# Tuning an antibody interface on a KTSC domain

The target is a KTSC domain-containing protein from Paenibacillus allorhizosphaerae: MQMIPVSSANIHSIGYDQTLNKLYIQFHTGVTYIYFEVPSHVHVDLMRAGSIGGYHADFIKHNYRYQPA

The starting antibody Fv is: VH: QVQLVQSGGEVKKPGASVKVSCKASGYTVTKYSISWVRQAPGQGLEWMGWIFFLSGKTNYEQKFQGRVTMTTDTSTGTAYMELRSLTSDDTAVYYCARRAGDRTDADGATFFAVWGQGTTVTVSS VL: DIQLTQSPDSLAVSLGERATINCKSSQSLFDSMTGQNDLAWYQQKPGQPPKLLIYWASNRVSGVPDRFSGSGSGTDFTLTISSLQAEDVAVYYCQQDYSSPLTFGGGTKVDIK

Predicted complex (target, then binder):
């Protein structure tokens, strides 16, 4: 699975496993989190957002189970 | 010039509904969420929910689940908040707001840097 | 829900003197994912929407005067106006975005003594 660099104050890179519906977010702190059961349309919206960190805060952080990678 | 312009004030009777509009301009509107926050007279601020403009994905504060509907019209750049079954407790100024920052500055914060001018909704018998 | 308790409810400060406003959170606002404290400060004058002053506890928004500063971490946060000016008379609110729902403090009214 490939991690794609993004332009964000908090987020360094994002990866998505469409087969397993797993979203990977690496933060500039160096930690990576795995978010489970994330639909592909949420990943699409995240990558299209004008504020990637903002979309994460609004629609991902509190809506999906996650753990450190 | 990022701008949020809201519809005018309204007077409603208990049991009615109100729909407030918020026209967004000066940025790529479809790439951002719009939040709705209200303030009762002489009181503090209460977050109601937000909507991602392009997809219409919403998160509502639990207190308003079942009474609020937030929508967007991408062709006009307008967000809407409808609150149903009004009571006098719903008398407030209703604001739409957009988070701070583009992709490079403060983009991970849900802090509201751009606010509409507010819409006063008065619910009285 | 995260409760934010501001103190004092109101204060009066002489022009040019220091005003200090406290915000206490019912739980830590430190976000280990981002390394940020998820707290903001707003100024609101009568008849106006709130104006964002400080984000991530201590970052001043561009255009906000240097006399405004934010400090603190975890559960205890402070907004300081180092030299109060007449135009600083307002109500000040803290706000957290650590967890949903977003919540605001009850406000602190600042007046000139």
């Amino acid at each position: 699975m490939q991690m794609i660099p993004v332009s964000s104050a908090n987020i360094h890179s994002i990866g998505y496993d469409q087969t397993l519906n797993k979203l990977y977010i690496q933060f500039h702190t160096g930690v990576t989190y795995i978010y489970f059961e994330v639909p592909s349309h949420v990943h699409v919206d995240l990558m299209r957002a004008g504020s990637i960190g903002g979309y994460h805060a609004d629609f991902i952080k509190h809506n999906y189970r996650y753990q450190p990678a | 010039q990022v701008q949020l312009v809201q519809s005018g004030g309204e007077v409603k009777k208990p049991g009615a509904s109100v729909k407030v509009s918020c026209k967004a301009s000066g940025y790529t509107v479809t790439k951002y969420s719009i939040s709705w926050v209200r303030q009762a007279p002489g009181q503090g601020l209460e977050w109601m929910g937000w909507i991602f403009f392009l997809s219409g994905k919403t998160n509502y504060e639990q207190k308003f689940q079942g009474r609020v509907t937030m929508t967007t019209d991408t062709s006009t750049g307008t967000a809407y908040m409808e609150l149903r079954s009004l009571t006098s407790d719903d008398t407030a100024v209703y604001y739409c707001a957009r988070r701070a920052g583009d992709r490079t500055d403060a983009d991970g914060a849900t802090f509201f840097a751009v606010w509409g001018q507010g819409t006063t909704v008065t619910v009285s018998s | 829900d995260i409760q934010l308790t501001q103190s004092p409810d109101s204060l009066a400060v002489s022009l040019g003197e220091r005003a200090t406003i406290n915000c206490k959170s019912s739980q830590s606002l430190f976000d280990s994912m981002t390394g940020q404290n998820d707290l903001a400060w707003y100024q609101q004058k009568p008849g106006q929407p709130p104006k964002l002053l400080i984000y991530w506890a201590s970052n001043r928004v561009s255009g906000v005067p240097d006399r405004f500063s934010g400090s603190g971490s975890g559960t205890d946060f402070t907004l300081t106006i180092s030299s109060l000016q007449a135009e600083d008379v307002a109500v000040y609110y803290c706000q957290q975005d650590y967890s949903s729902p977003l919540t605001f403090g009850g406000g602190t009214k600042v007046d000139i003594k």

Numbering is sequential along each chain, and antibody residues carry a VH or VL label. At the start, VH covers a helical face of the target containing D45, Y55, D58 and F59, plus the A49–S51 loop. CDR-H3 reaches the target's S7–N10 loop. VL meets target K61 and H62, and rests against N10 and the aromatic strand residues F27, Y33 and Y66.

All structures and binding effects here are computed, not measured, and may be mistaken. Each mutant is built on, and compared with, the parent, meaning the best design up to that point.

## CDR-H2 and the helical face

VH F52Y + VL D31E is predicted to bind about as well as the parent. VH F52 lies against target D45, A49, Y55 and F59, whereas tyrosine keeps only the aromatic neighbours. Hydrogen bonds from VH S55 and N59 disappear, perhaps offset by new CDR-H1 contacts with target R48 and G50. VL E31 preserves the salt bridge to target K61. Neither replacement is kept.

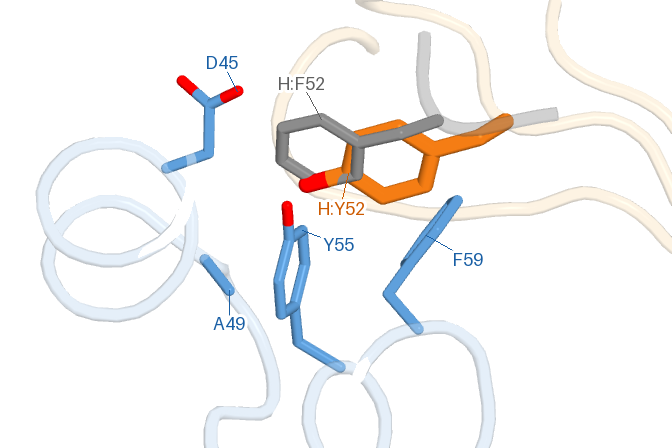
VH F52Y beside target D45, A49, Y55 and F59, with the old side chain gray, the new one orange and target residues blue. These views use one predicted model apiece and draw its polar contacts as dashes; the text follows the consensus of the predictions, so the two can differ.

VH K57N leaves predicted binding unchanged and is dropped. Asparagine leans on target F59 just as lysine does, which suggests that this contact does not need a positive charge. Small additions on the VL side bring no overall benefit.

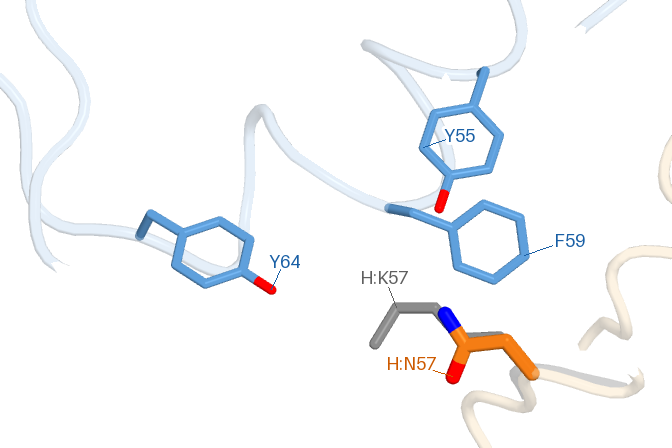
VH K57N with target Y55, F59 and Y64.

## CDR-H3 and the target's loops

VH G108A makes no real difference to predicted binding, so glycine stays. It only grazes target N10, G53, G54 and A57, and alanine has no lasting contact. The loop seems to trade one grip for another: VH D102 engages target G50–I52, while VH D107 stops resting on target S8.

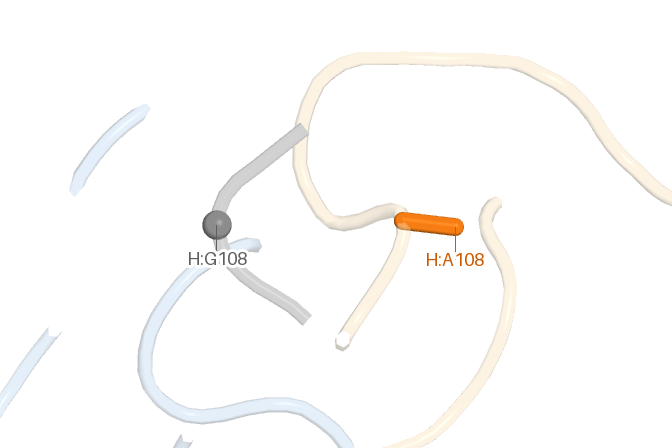
VH G108A, with the old binder overlaid on the new pose and no target residue near enough to draw.

VH R103D + VL T34D is predicted to match the parent and is not retained. The arginine touches target S7 and I52 and hydrogen-bonds to the backbone at A9 and A49; aspartate does none of this. VL D34 swaps threonine's packing against target N10 and F27 for a hydrogen bond to N10. With some CDR-H2 contacts lost too, the contacts don't explain the tie, though it suggests the arginine is dispensable.

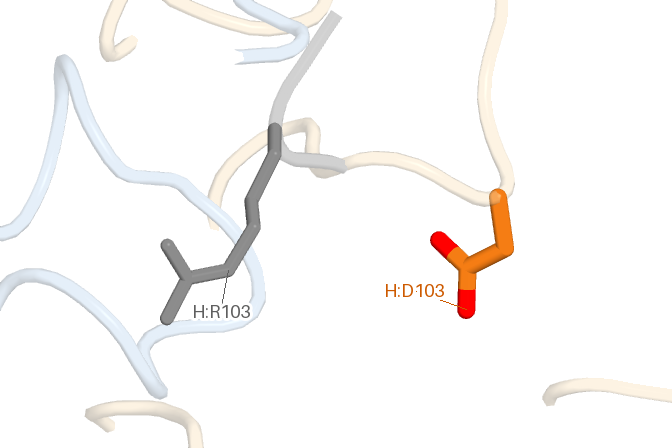
VH R103D, with the old binder overlaid on the new pose and no target residue in drawing range.

## The K61–H62 edge and the middle of the site

For VL Y98H + S100A, predicted binding is level with the parent, which stays. The backbone hydrogen bond from VL position 98 moves from target K61 to H62, while VL A100 merely brushes the H62 that serine sits against. Because that bond uses the antibody's main chain, it plausibly tolerates different side chains.

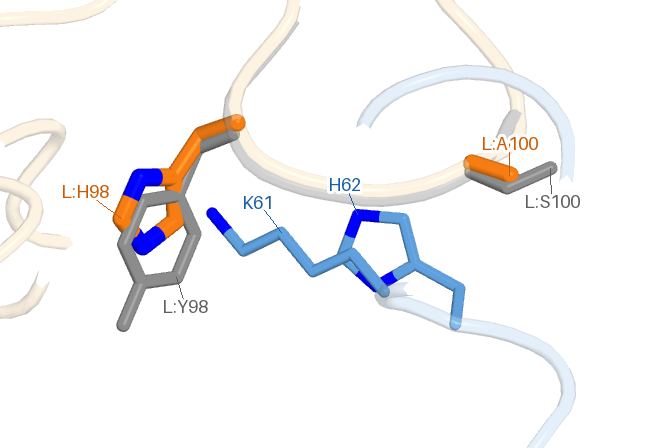
VL Y98H + S100A next to target K61 and H62.

VH S33T + VH F52P + VL D31Q is predicted to bind far worse and is discarded. No reliable pose emerges, so only the old contacts offer clues. VH S33 hydrogen-bonds to target D58, VH F52 covers the patch around target Y55 and F59, and VL D31 pairs with target K61. Threonine could crowd its site, proline removes the ring and constrains the backbone, and glutamine removes the charge. Any of these could contribute.

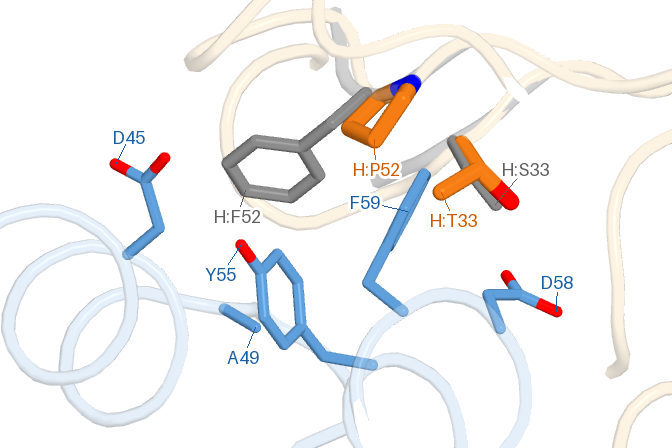
VH F52P and S33T, overlaid on the earlier design's pose, with target D45, A49, Y55, D58 and F59.

With VH R103K + G108K, predicted binding stays about where it is, and the parent stands. VH K103 gives up arginine's contacts and only skims target G50, while VH K108 finds no regular partner. VH R99 adds packing against target D58. Neither lysine appears to find a use for its charge.

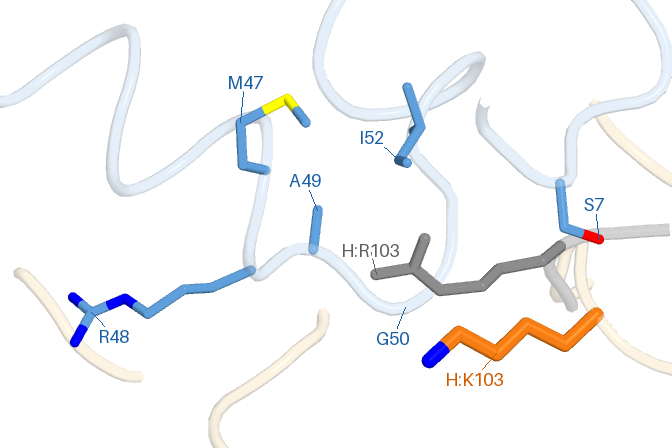
VH R103K with target S7, M47, R48, A49, G50 and I52.

VH W50Q is predicted to bind better and becomes the parent. Both side chains hydrogen-bond to the backbone of target D58 and lie against D58 and F59, so the contacts alone don't account for the gain. Possibly a slimmer, flexible amide supplies the same hydrogen bond with less crowding beside the acidic residue. As the only replacement, it earns the credit.

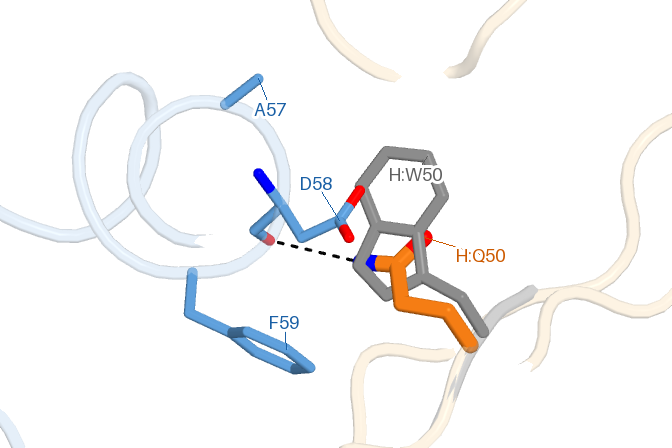
VH W50Q against target A57, D58 and F59.

VL S100G has no clear effect on predicted binding and is left behind. Serine's packing against target H62 gives way to a hydrogen bond from the glycine backbone. With the alanine mutant, this suggests that several small residues suit this edge.

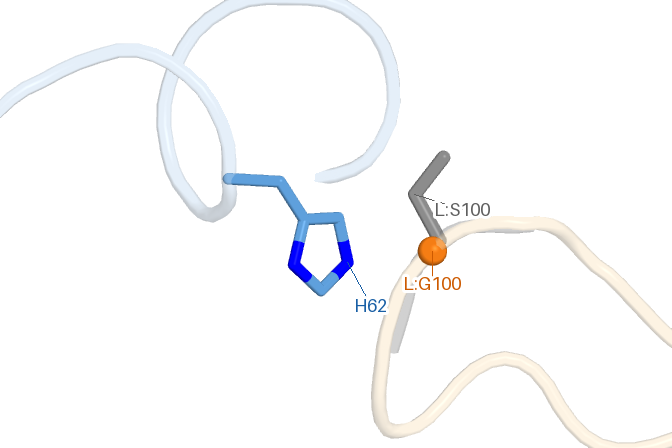
VL S100G beside target H62.

## CDR-H3 and the rim of target D58

VH R103L is predicted to bind no differently, so arginine remains. In the current parent it only brushes target S8 and A9, and leucine makes no persistent contact. Acidic, basic and hydrophobic replacements have now all been tolerated here, as expected for a position that contributes little.

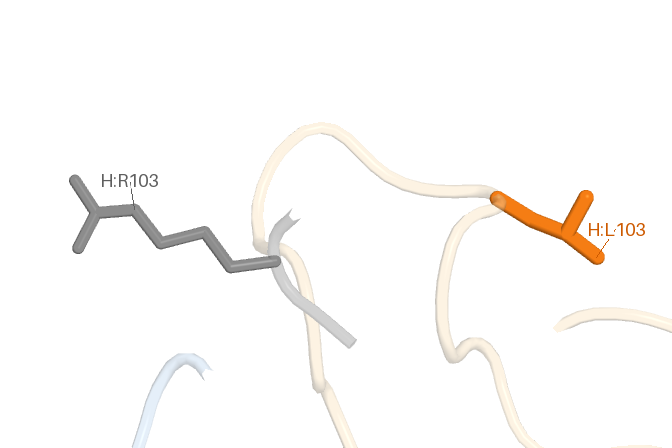
VH R103L, with the old binder overlaid on the new pose and no target residue close enough to show.

VH N59L + D102E comes out even in predicted binding and is not adopted. Leucine retains contact with target F59 but cannot make asparagine's hydrogen bonds to target N63 and the D58 backbone. VH E102 touches target G50 in place of S51, and VL S100 loses its packing with target H62. These polar contacts seem nonessential, unless the replacements offset each other.

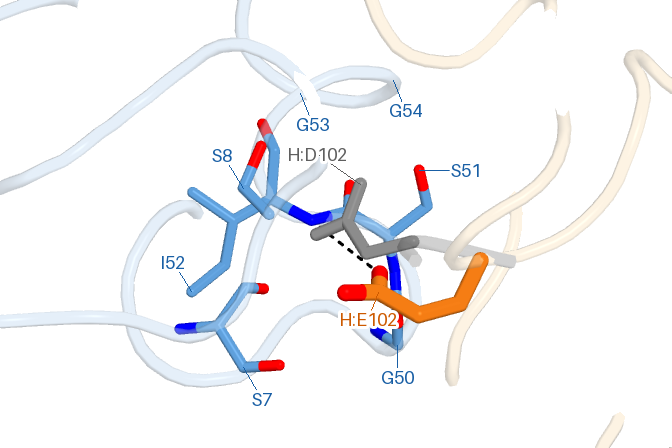
VH D102E among target S7, S8 and G50–G54.

VH R99K + G101R + D102E is also predicted to bind much like the parent, and none is kept. VH K99 maintains the salt bridge to target D58 but loses arginine's contact with target G54, suggesting that charge matters more than shape. VH R101 finds no stable partner where glycine grazes target S51. VH E102 extends from target S51 to G50 and hydrogen-bonds to the I52 backbone.

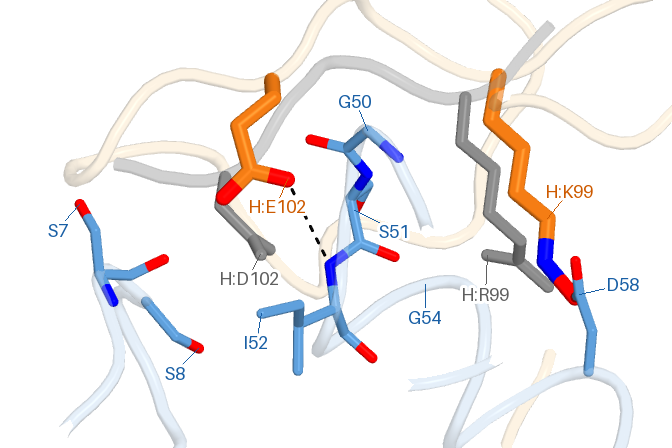
VH D102E and R99K with target S7, S8, G50–I52, G54 and D58.

VH Q50Y + VL D31G is predicted to bind worse and is rejected. Tyrosine still touches target D58 and F59 but lacks the hydrogen bond to the D58 backbone that both glutamine and tryptophan make. Glycine abolishes the VL D31 salt bridge to target K61. Either loss could explain the drop, and this mutant cannot separate them.

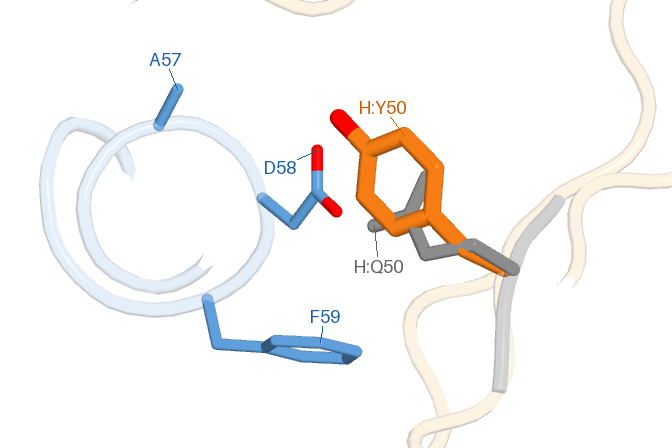
VH Q50Y facing target A57, D58 and F59.

## The S8–N10 loop and the flanking contacts

VH A109E + VL D97E + VL Y98D is predicted to bind better, and all three replacements carry forward. Alanine has no consistent contact, but VH E109 hydrogen-bonds to target S8 and to the backbone of A9, N10 and G53. A carboxylate is well suited to gathering hydroxyl and backbone NH donors like this.

VL D98 forms a salt bridge with target K61, which tyrosine only grazes, while VL position 97 stays peripheral. VH Q50 also gains a hydrogen bond to the target D58 side chain. The new VH E109 network is an appealing explanation, but the gain belongs to the combination.

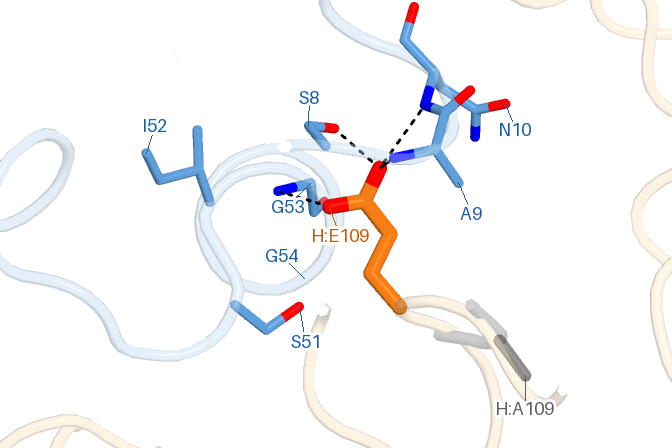
VH A109E among target S8–N10 and S51–G54.

Predicted binding improves with VH K57L + VL Q36K, which becomes the parent. Leucine takes over lysine's contact with target F59, and VL K36 keeps glutamine's hydrogen bond to target N10. VL E97 adds a backbone hydrogen bond to target K61. A hydrocarbon side chain may suit the phenyl ring better than lysine or asparagine does, but neither replacement is tested alone.

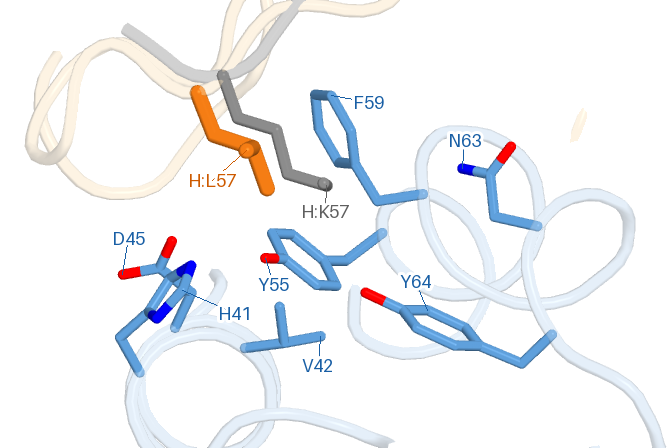
VH K57L with target H41, V42, D45, Y55, F59, N63 and Y64.

VH R103E + VL S99G is predicted to bind about equally well and is not taken up. Arginine's faint contact with target S7 disappears, and glycine skims target H62 as serine does. VH A100 and D102 lose contacts with target G50 and S51, while the VL D98 salt bridge to target K61, absent in this parent, returns. Both replaced positions look peripheral.

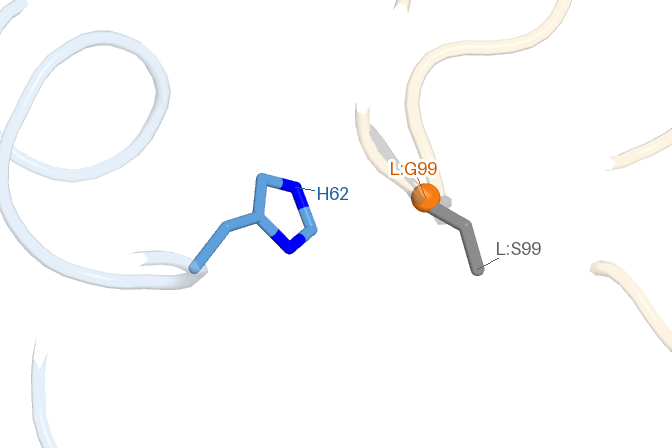
VL S99G near target H62.

## What this target asks of a binder

The best design overall carries VH W50Q + K57L + A109E and VL Q36K + D97E + Y98D. It has a confidently modelled interface and is predicted to bind far better than the start.

Its sequence is: VH: QVQLVQSGGEVKKPGASVKVSCKASGYTVTKYSISWVRQAPGQGLEWMGQIFFLSGLTNYEQKFQGRVTMTTDTSTGTAYMELRSLTSDDTAVYYCARRAGDRTDADGETFFAVWGQGTTVTVSS VL: DIQLTQSPDSLAVSLGERATINCKSSQSLFDSMTGKNDLAWYQQKPGQPPKLLIYWASNRVSGVPDRFSGSGSGTDFTLTISSLQAEDVAVYYCQQEDSSPLTFGGGTKVDIK

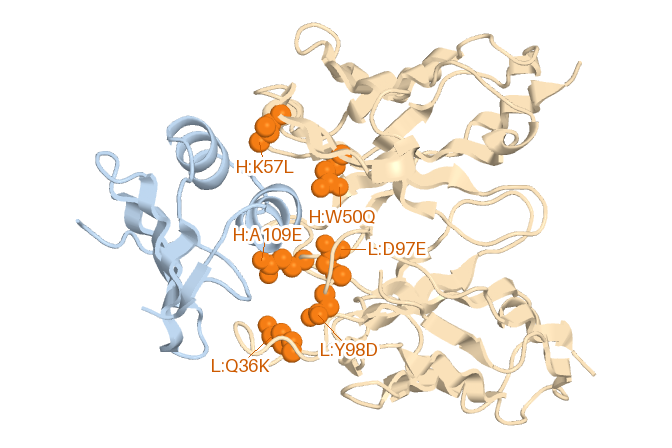
The final complex, with the target pale blue, the binder pale orange and side chains that differ from the start as orange spheres.

The predictions favor polar partners around target D58: a positive charge at VH 99, serine at VH 33, and glutamine over tryptophan at VH 50. The neighbouring Y55–F59 patch is served by an aromatic ring at VH 52 and leucine at VH 57, while VL M33 covers the target's aromatic strand residues.

Carboxylates suit other parts of the site. In the best model, VH E109 bridges target S8, A9 and G53, VH D102 lies along target G50–I52, and VL D31 and D38 pair with target K61. Several of these preferences rest on combined replacements or untested contacts.

The predictions argue against removing the VL 31 charge while also disturbing the VH residues around target D58 and F59, as both weaker mutants do. They show no reward for the replacements tried at VH 101, 103 and 108 or VL 99 and 100.